Substitutions in an antibody Fv against the PUB domain of UBX domain-containing protein 6

The target is the PUB domain of Caenorhabditis elegans UBX domain-containing protein 6: ETAIETICKYCQNILEHPGEDKYKSIRLGNKAFQERVASVVGGRAFLEAVGFTEKSEGEDKFLVFTKPSDVHL

The starting Fv, with its heavy (HC) and light (LC) chains each numbered sequentially: VH: QVQLVQSGAEVKKPGASVKVSCKGSGYTFTKYYIHWVRQAPGQRLEWIGEINSKLRITKYNQKFKGRVTLTVDISASTAYMELSSLRSEDTAVYYCAREEGIEIPGADIWGQGTLVTVSS VL: DVVMTQSPLSLPVTPGEPASISCRSSQSPRQPYDNIYLNWYLQKPGQSPQLLIYGISNRFSGVPDRFSGSGSGTDFTLKISRVEAEDVGVYYCMQDSSTESTFGQGTKVEIK

All structures and changes in binding here are predicted, not measured.

The first variant is LC Ser98→Asp in CDR-L3, where the serine hydrogen bonds to target Asn30. With this substitution, predicted affinity rises slightly, and the variant becomes the current lead. The aspartate keeps the bond and fits more closely against Asn30, plausibly because a carboxylate is a good acceptor for that amide. Elsewhere, HC Lys59 gains a hydrogen bond to the target Gly29 backbone, and LC Asp34 a salt bridge to target Arg27.

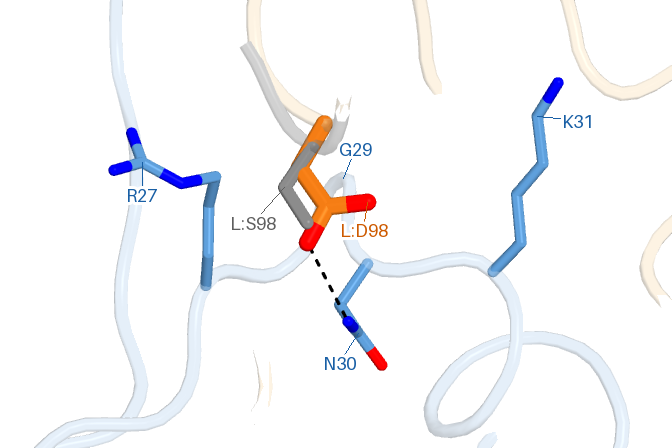
LC Ser98→Asp, with the old side chain gray, the new one orange, and target Arg27, Gly29, Asn30 and Lys31 blue. Here and below, any dashes link polar atoms that lie close in one sampled model; the text follows the consensus of the predictions, so the two can differ.

HC Leu55→Ser replaces a CDR-H2 leucine resting against target Gln34 and Ala38. Benchmarked against the current lead, the variant ranks far lower for predicted binding. It cannot be placed reliably on the target, so its contacts are unknown. Serine is probably too small and polar to cover that helical patch.

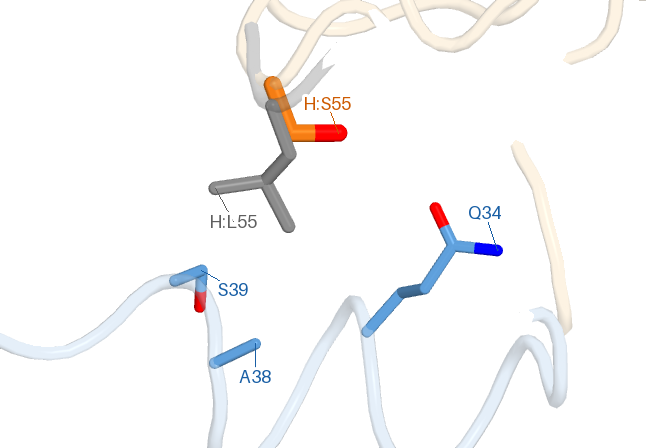
HC Leu55→Ser, with target Gln34, Ala38 and Ser39.

HC His35→Gln + HC Lys54→Leu changes a CDR-H1 histidine that grazes target Lys31 and a CDR-H2 lysine that hydrogen bonds to the target Ser39 backbone. In the prediction, the pair neither helps nor hurts binding appreciably and is not kept. The glutamine remains marginal, the leucine finds no lasting partner, and HC Lys59 leaves target Gly29. Those lysine contacts seem dispensable, though a new backbone bond from HC Gly66 to target Glu59 may compensate.

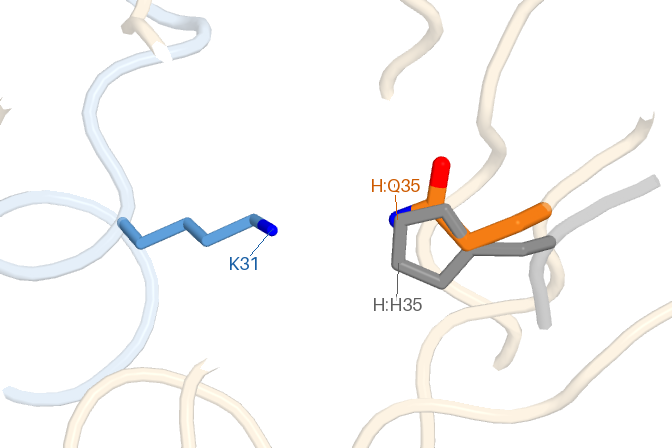
HC His35→Gln, with target Lys31.

LC Pro32→Ala + LC Thr99→Arg alters a CDR-L1 proline lying against target Lys22 and Tyr23, and a CDR-L3 threonine against target Arg27. With both, modelled affinity stays about where it was, and the lead is unchanged. Alanine reaches the same residues as proline did. The new arginine still touches target Arg27, where repulsion between like charges may cancel any benefit of its size.

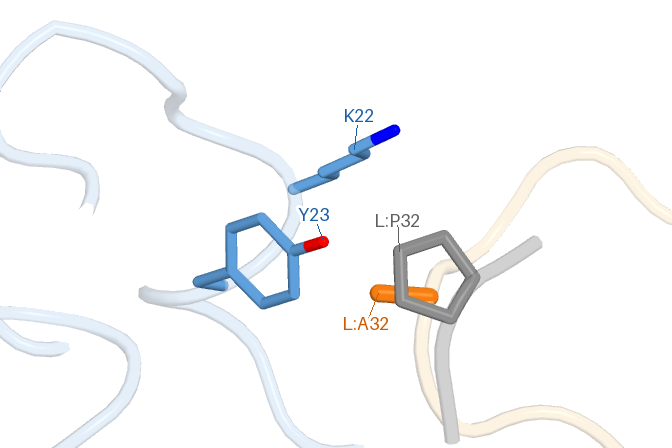
LC Pro32→Ala, with target Lys22 and Tyr23.

HC Ile57→Leu reshapes a CDR-H2 side chain that contacts target Gln34. Against the current lead, it ranks about equally for predicted binding and is set aside. Leucine keeps that contact and adds target Leu28, but these similarly sized hydrophobic residues appear interchangeable here.

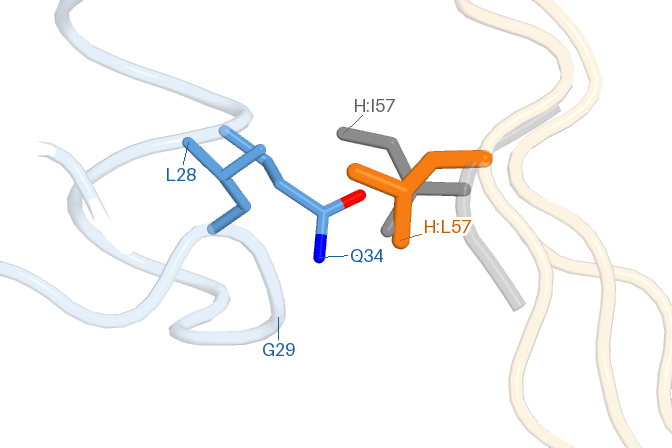
HC Ile57→Leu, with target Leu28, Gly29 and Gln34.

Next is HC Tyr33→Gln + HC Asn52→Leu. The CDR-H1 tyrosine lies against target Lys31 and Glu35, hydrogen bonding to the latter, while the CDR-H2 asparagine hydrogen bonds to target Gln34. Evaluated together, they hurt predicted binding badly, and no trustworthy pose emerges. Losing both an aromatic ring and a polar partner for this helix is a likely cause, though this variant cannot apportion the blame.

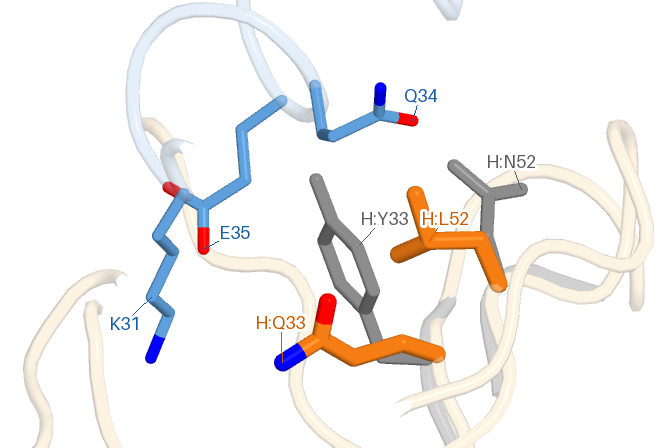
HC Tyr33→Gln + HC Asn52→Leu, with the old binder overlaid on the new pose beside target Lys31, Gln34 and Glu35.

HC Ile57→Tyr + LC Asn35→Asp changes the isoleucine on target Gln34 and a CDR-L1 asparagine that, in the current lead, only brushes target Asn30, Lys31 and Ala32. With this pair, predicted affinity rises, and both join LC Asp98 in the lead. The tyrosine covers target Gln34 and Ala38 and hydrogen bonds to Arg44, while the new aspartate hydrogen bonds to target Asn30. A hydroxyl-tipped ring plausibly suits a helix surface with an arginine at its edge, but either substitution could be responsible.

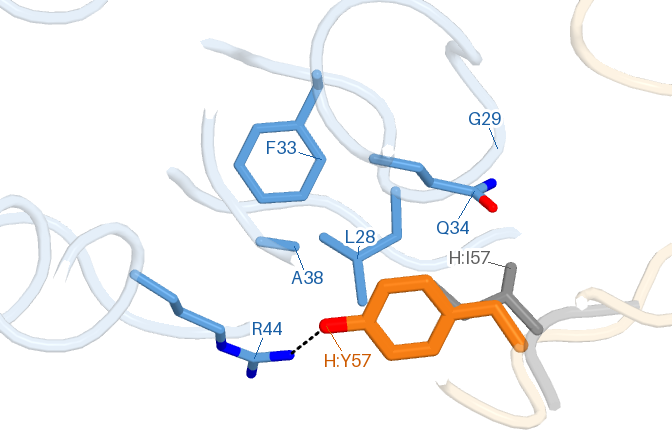
HC Ile57→Tyr, with target residues including Gln34, Ala38 and Arg44.

HC Arg56→Asp reverses the charge of a CDR-H2 residue with no consistent target partner. Compared with the current lead, it ranks lower for computed binding. The aspartate has no partner either, but nearby HC Asn52 and HC Leu55 lose target Gln34, and HC Lys54 loses target Ser39. The arginine may help position the loop.

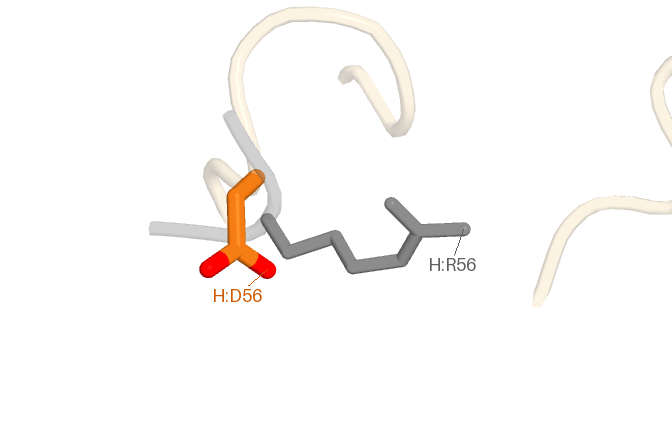
HC Arg56→Asp, with no target residue close enough to draw.

LC Leu38→Arg changes a CDR-L1 leucine that does not engage the target. When modelled, it hurts binding severely. The arginine also stays off the target, yet the pose shifts and HC Leu55 leaves target Gln34 and Ala38. New contacts to target Lys31 and Ser25 do not make up for it. This leucine typically points into the antibody's core, so a charge there may distort the domain.

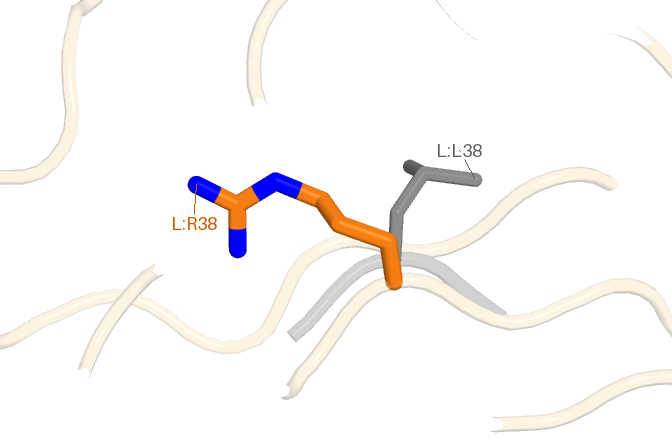
LC Leu38→Arg, with the old binder overlaid on the new pose and no target residue in range.

HC Gly101→His adds a side chain where CDR-H3 just grazes target Glu35. With histidine, predicted affinity falls sharply. The ring settles against target Lys31, while HC Ile102 loses that residue and HC Leu55 loses target Gln34. The added bulk seems to displace better contacts, despite some gains elsewhere.

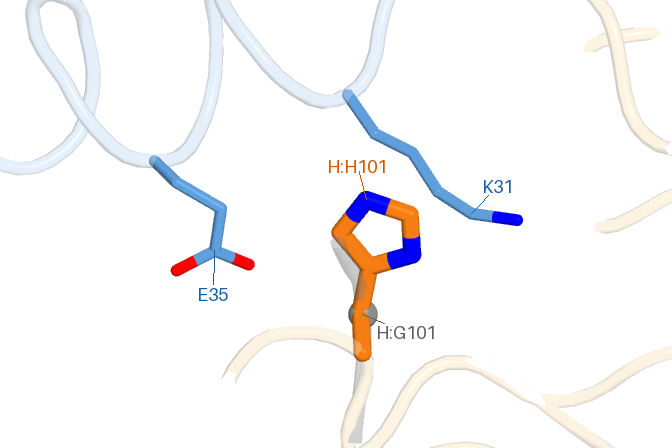
HC Gly101→His, with target Lys31 and Glu35.

LC Asp34→Trp replaces the CDR-L1 aspartate that forms a salt bridge with target Arg27. Benchmarked against the current lead, it ranks about level for predicted binding and is not adopted. Tryptophan only skims target Arg27 and Asn30, suggesting that the bridge contributes little, as is common for ion pairs exposed to water.

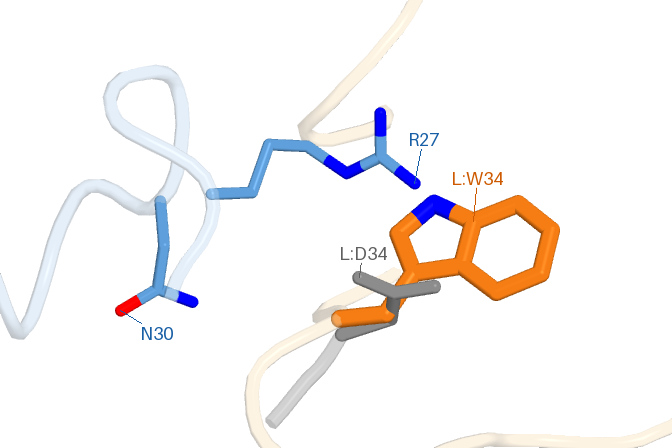
LC Asp34→Trp, with target Arg27 and Asn30.

LC Phe60→Ala + LC Glu100→Arg changes residues in CDR-L2 and CDR-L3, neither in regular contact with the target. The pair neither helps nor hurts computed binding noticeably, so the lead stands. The replacements make no lasting contacts either, which probably explains the tolerance.

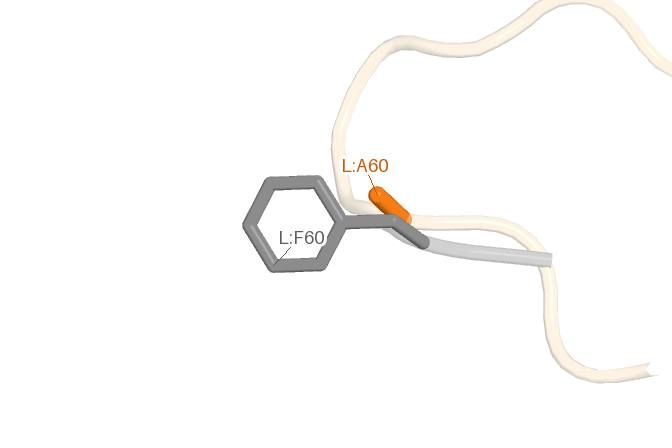
LC Phe60→Ala, with no target residue near enough to show.

HC Thr28→Ile + LC Glu100→Arg combines the same charge reversal with a change at a CDR-H1 threonine, also off the interface. With these two, expected affinity is essentially unchanged, and neither is carried forward. Both new side chains stay clear of the target, and an added contact between LC Asp98 and target Arg27 brings no evident benefit.

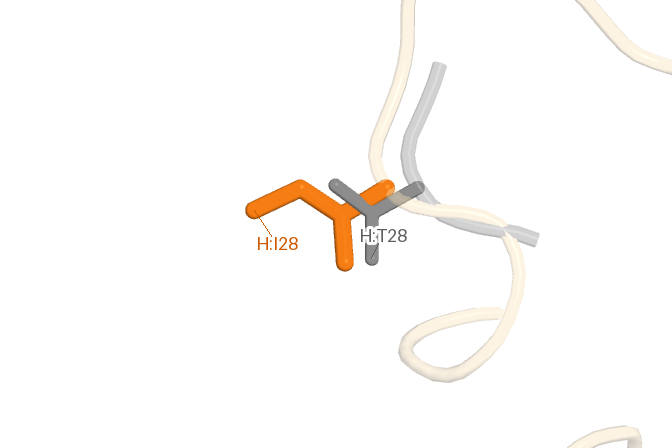
HC Thr28→Ile, with no target residue in drawing range.

HC Tyr57→Asp + LC Pro32→Gly replaces the tyrosine on target Gln34, Ala38 and Arg44, and the proline on target Lys22 and Tyr23. The variant ranks below the current lead for predicted binding. Aspartate touches and hydrogen bonds to target Gln34 but misses Ala38 and Arg44. Glycine only brushes target Asn30, and neighboring LC Tyr33 loses target Tyr10, Asn13 and Tyr23. Since alanine preserves the proline's contacts, glycine may leave CDR-L1 too flexible, though the missing ring could matter as much.

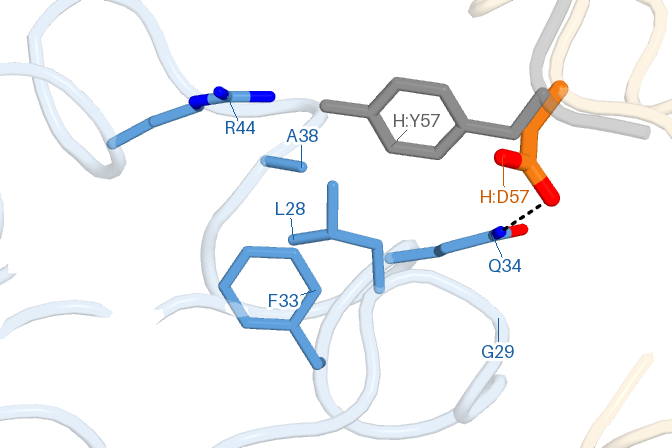
HC Tyr57→Asp, with target residues including Gln34, Ala38 and Arg44.

HC Tyr33→Gln now comes alone, replacing the ring on target Lys31 and Glu35. Evaluated by itself, it hurts predicted binding. Glutamine makes only glancing contacts and lacks the hydrogen bond to target Glu35, and HC Ile102 loses target Ala32. The ring likely supplies a broad surface for the aliphatic parts of those charged side chains. The larger drop when HC Asn52→Leu is included hints that the asparagine matters too, although the leads differ.

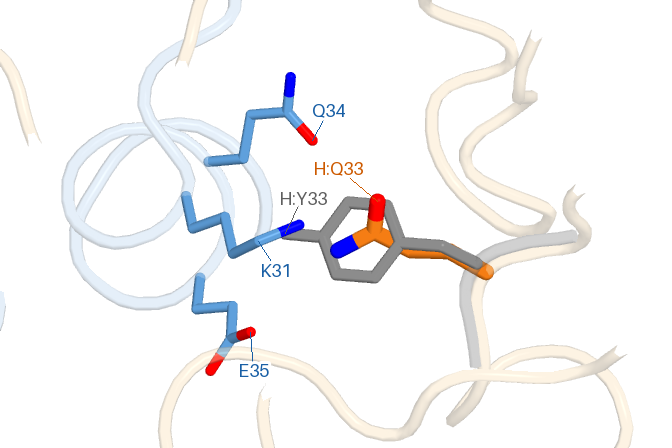
HC Tyr33→Gln, with target Lys31, Gln34 and Glu35.

HC Tyr57→Ile + LC Asp98→Ser restores two starting residues in place of the tyrosine on target Gln34, Ala38 and Arg44 and the aspartate on target Gly29 and Asn30. With both reversions, modelled affinity falls. Isoleucine retains only target Gln34, and serine only the hydrogen bond to target Asn30. LC Asp35 is still present, so it apparently cannot sustain the lead's gains alone.

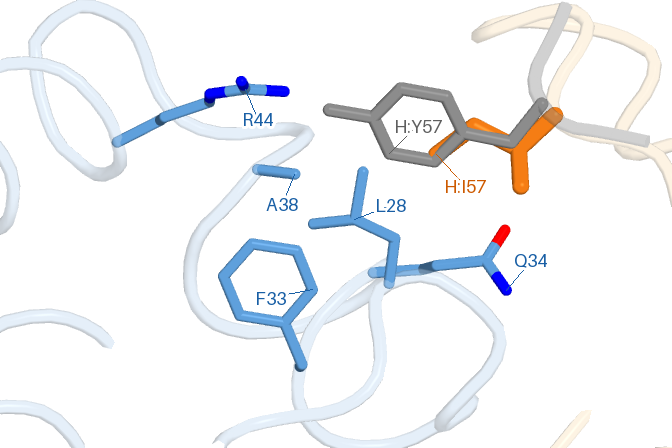
HC Tyr57→Ile, with target Leu28, Phe33, Gln34, Ala38 and Arg44.

HC Glu100→Tyr changes a CDR-H3 glutamate in faint contact with target Glu35. Set against the current lead, it ranks lower for predicted binding. Tyrosine is just as peripheral, but LC Tyr33 loses target Tyr23 and Ile26, and LC Asp35 loses its bond to target Asn30. The effect looks indirect, perhaps through how the light chain sits.

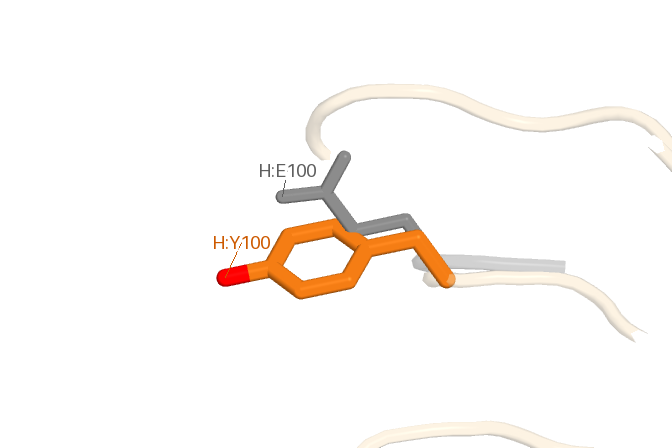
HC Glu100→Tyr, with no target residue close enough to show.

LC Gln31→Gly + LC Ile56→Glu changes a CDR-L1 glutamine that skims target Lys22 and a CDR-L2 isoleucine off the interface. In the prediction, the pair helps binding slightly, and both enter the current lead. Neither new residue holds a target contact, so the contacts do not explain the gain.

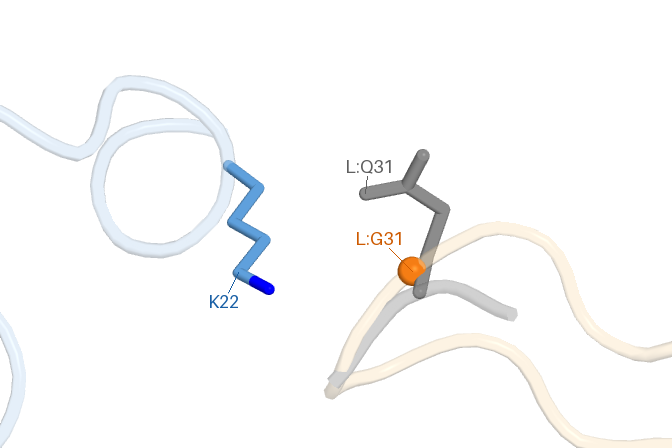
LC Gln31→Gly, with target Lys22.

HC Gly101→Thr revisits the CDR-H3 glycine that grazes target Glu35. With threonine, predicted affinity falls. The side chain rests against that glutamate, but HC Lys59 loses its bond to target Gly29, and the salt bridges from HC Lys65 to target Glu59 and from LC Asp34 to target Arg27 disappear. As with histidine, the loop may need glycine's small size or backbone freedom.

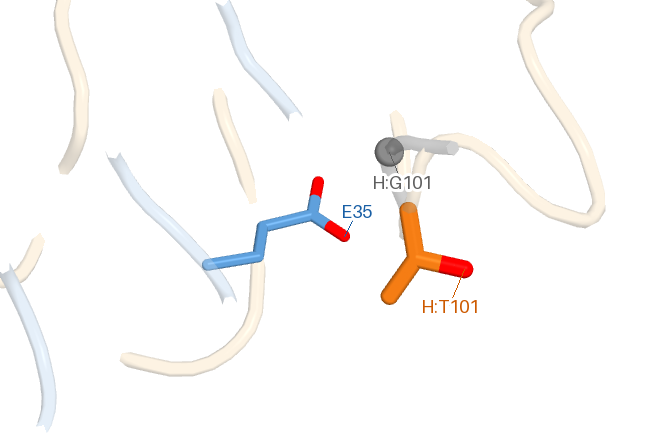
HC Gly101→Thr, with target Glu35.

The best design overall carries HC Ile57→Tyr + LC Gln31→Gly + LC Asn35→Asp + LC Ile56→Glu + LC Ser98→Asp. It ranks far above the start for predicted binding, with moderate confidence in its modelled interface.

Its sequence: VH: QVQLVQSGAEVKKPGASVKVSCKGSGYTFTKYYIHWVRQAPGQRLEWIGEINSKLRYTKYNQKFKGRVTLTVDISASTAYMELSSLRSEDTAVYYCAREEGIEIPGADIWGQGTLVTVSS VL: DVVMTQSPLSLPVTPGEPASISCRSSQSPRGPYDDIYLNWYLQKPGQSPQLLIYGESNRFSGVPDRFSGSGSGTDFTLKISRVEAEDVGVYYCMQDSDTESTFGQGTKVEIK

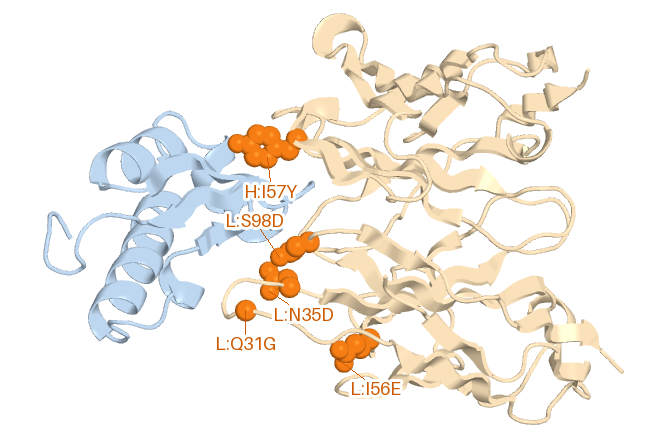
The final complex, with the target pale blue, the binder pale orange, and side chains that differ from the start as orange spheres.

For this target, the predictions favor aromatic and hydrophobic side chains over the helical surface from Lys31 to Ala38. The clearest cases are tyrosine at HC 33 and leucine at HC 55, each tested alone. Tyrosine at HC 57, reaching target Arg44, is supported only by paired substitutions. HC Ile102 adds nonpolar contact there, and HC Asn52 offers an amide to target Gln34.

The favored design also surrounds target Lys31 with the carboxylates of HC Glu50, HC Glu99 and LC Asp96, and lays LC Tyr33 across target Tyr10, Tyr23 and Ile26, although no variant substitutes these positions. Target Asn30 appears to suit short hydrogen bond acceptors: aspartate at LC 98 and, less certainly, at LC 35.

The predictions disfavor small or polar replacements for HC Tyr33 and HC Leu55, added bulk at HC Gly101, and tyrosine at HC 100. They also argue against an acid at HC 56 or arginine at LC 38, even though neither position holds the target directly. Peripheral contacts such as the salt bridge to target Arg27 look negotiable, and a new contact is seldom predicted to pay if it unsettles those already in place.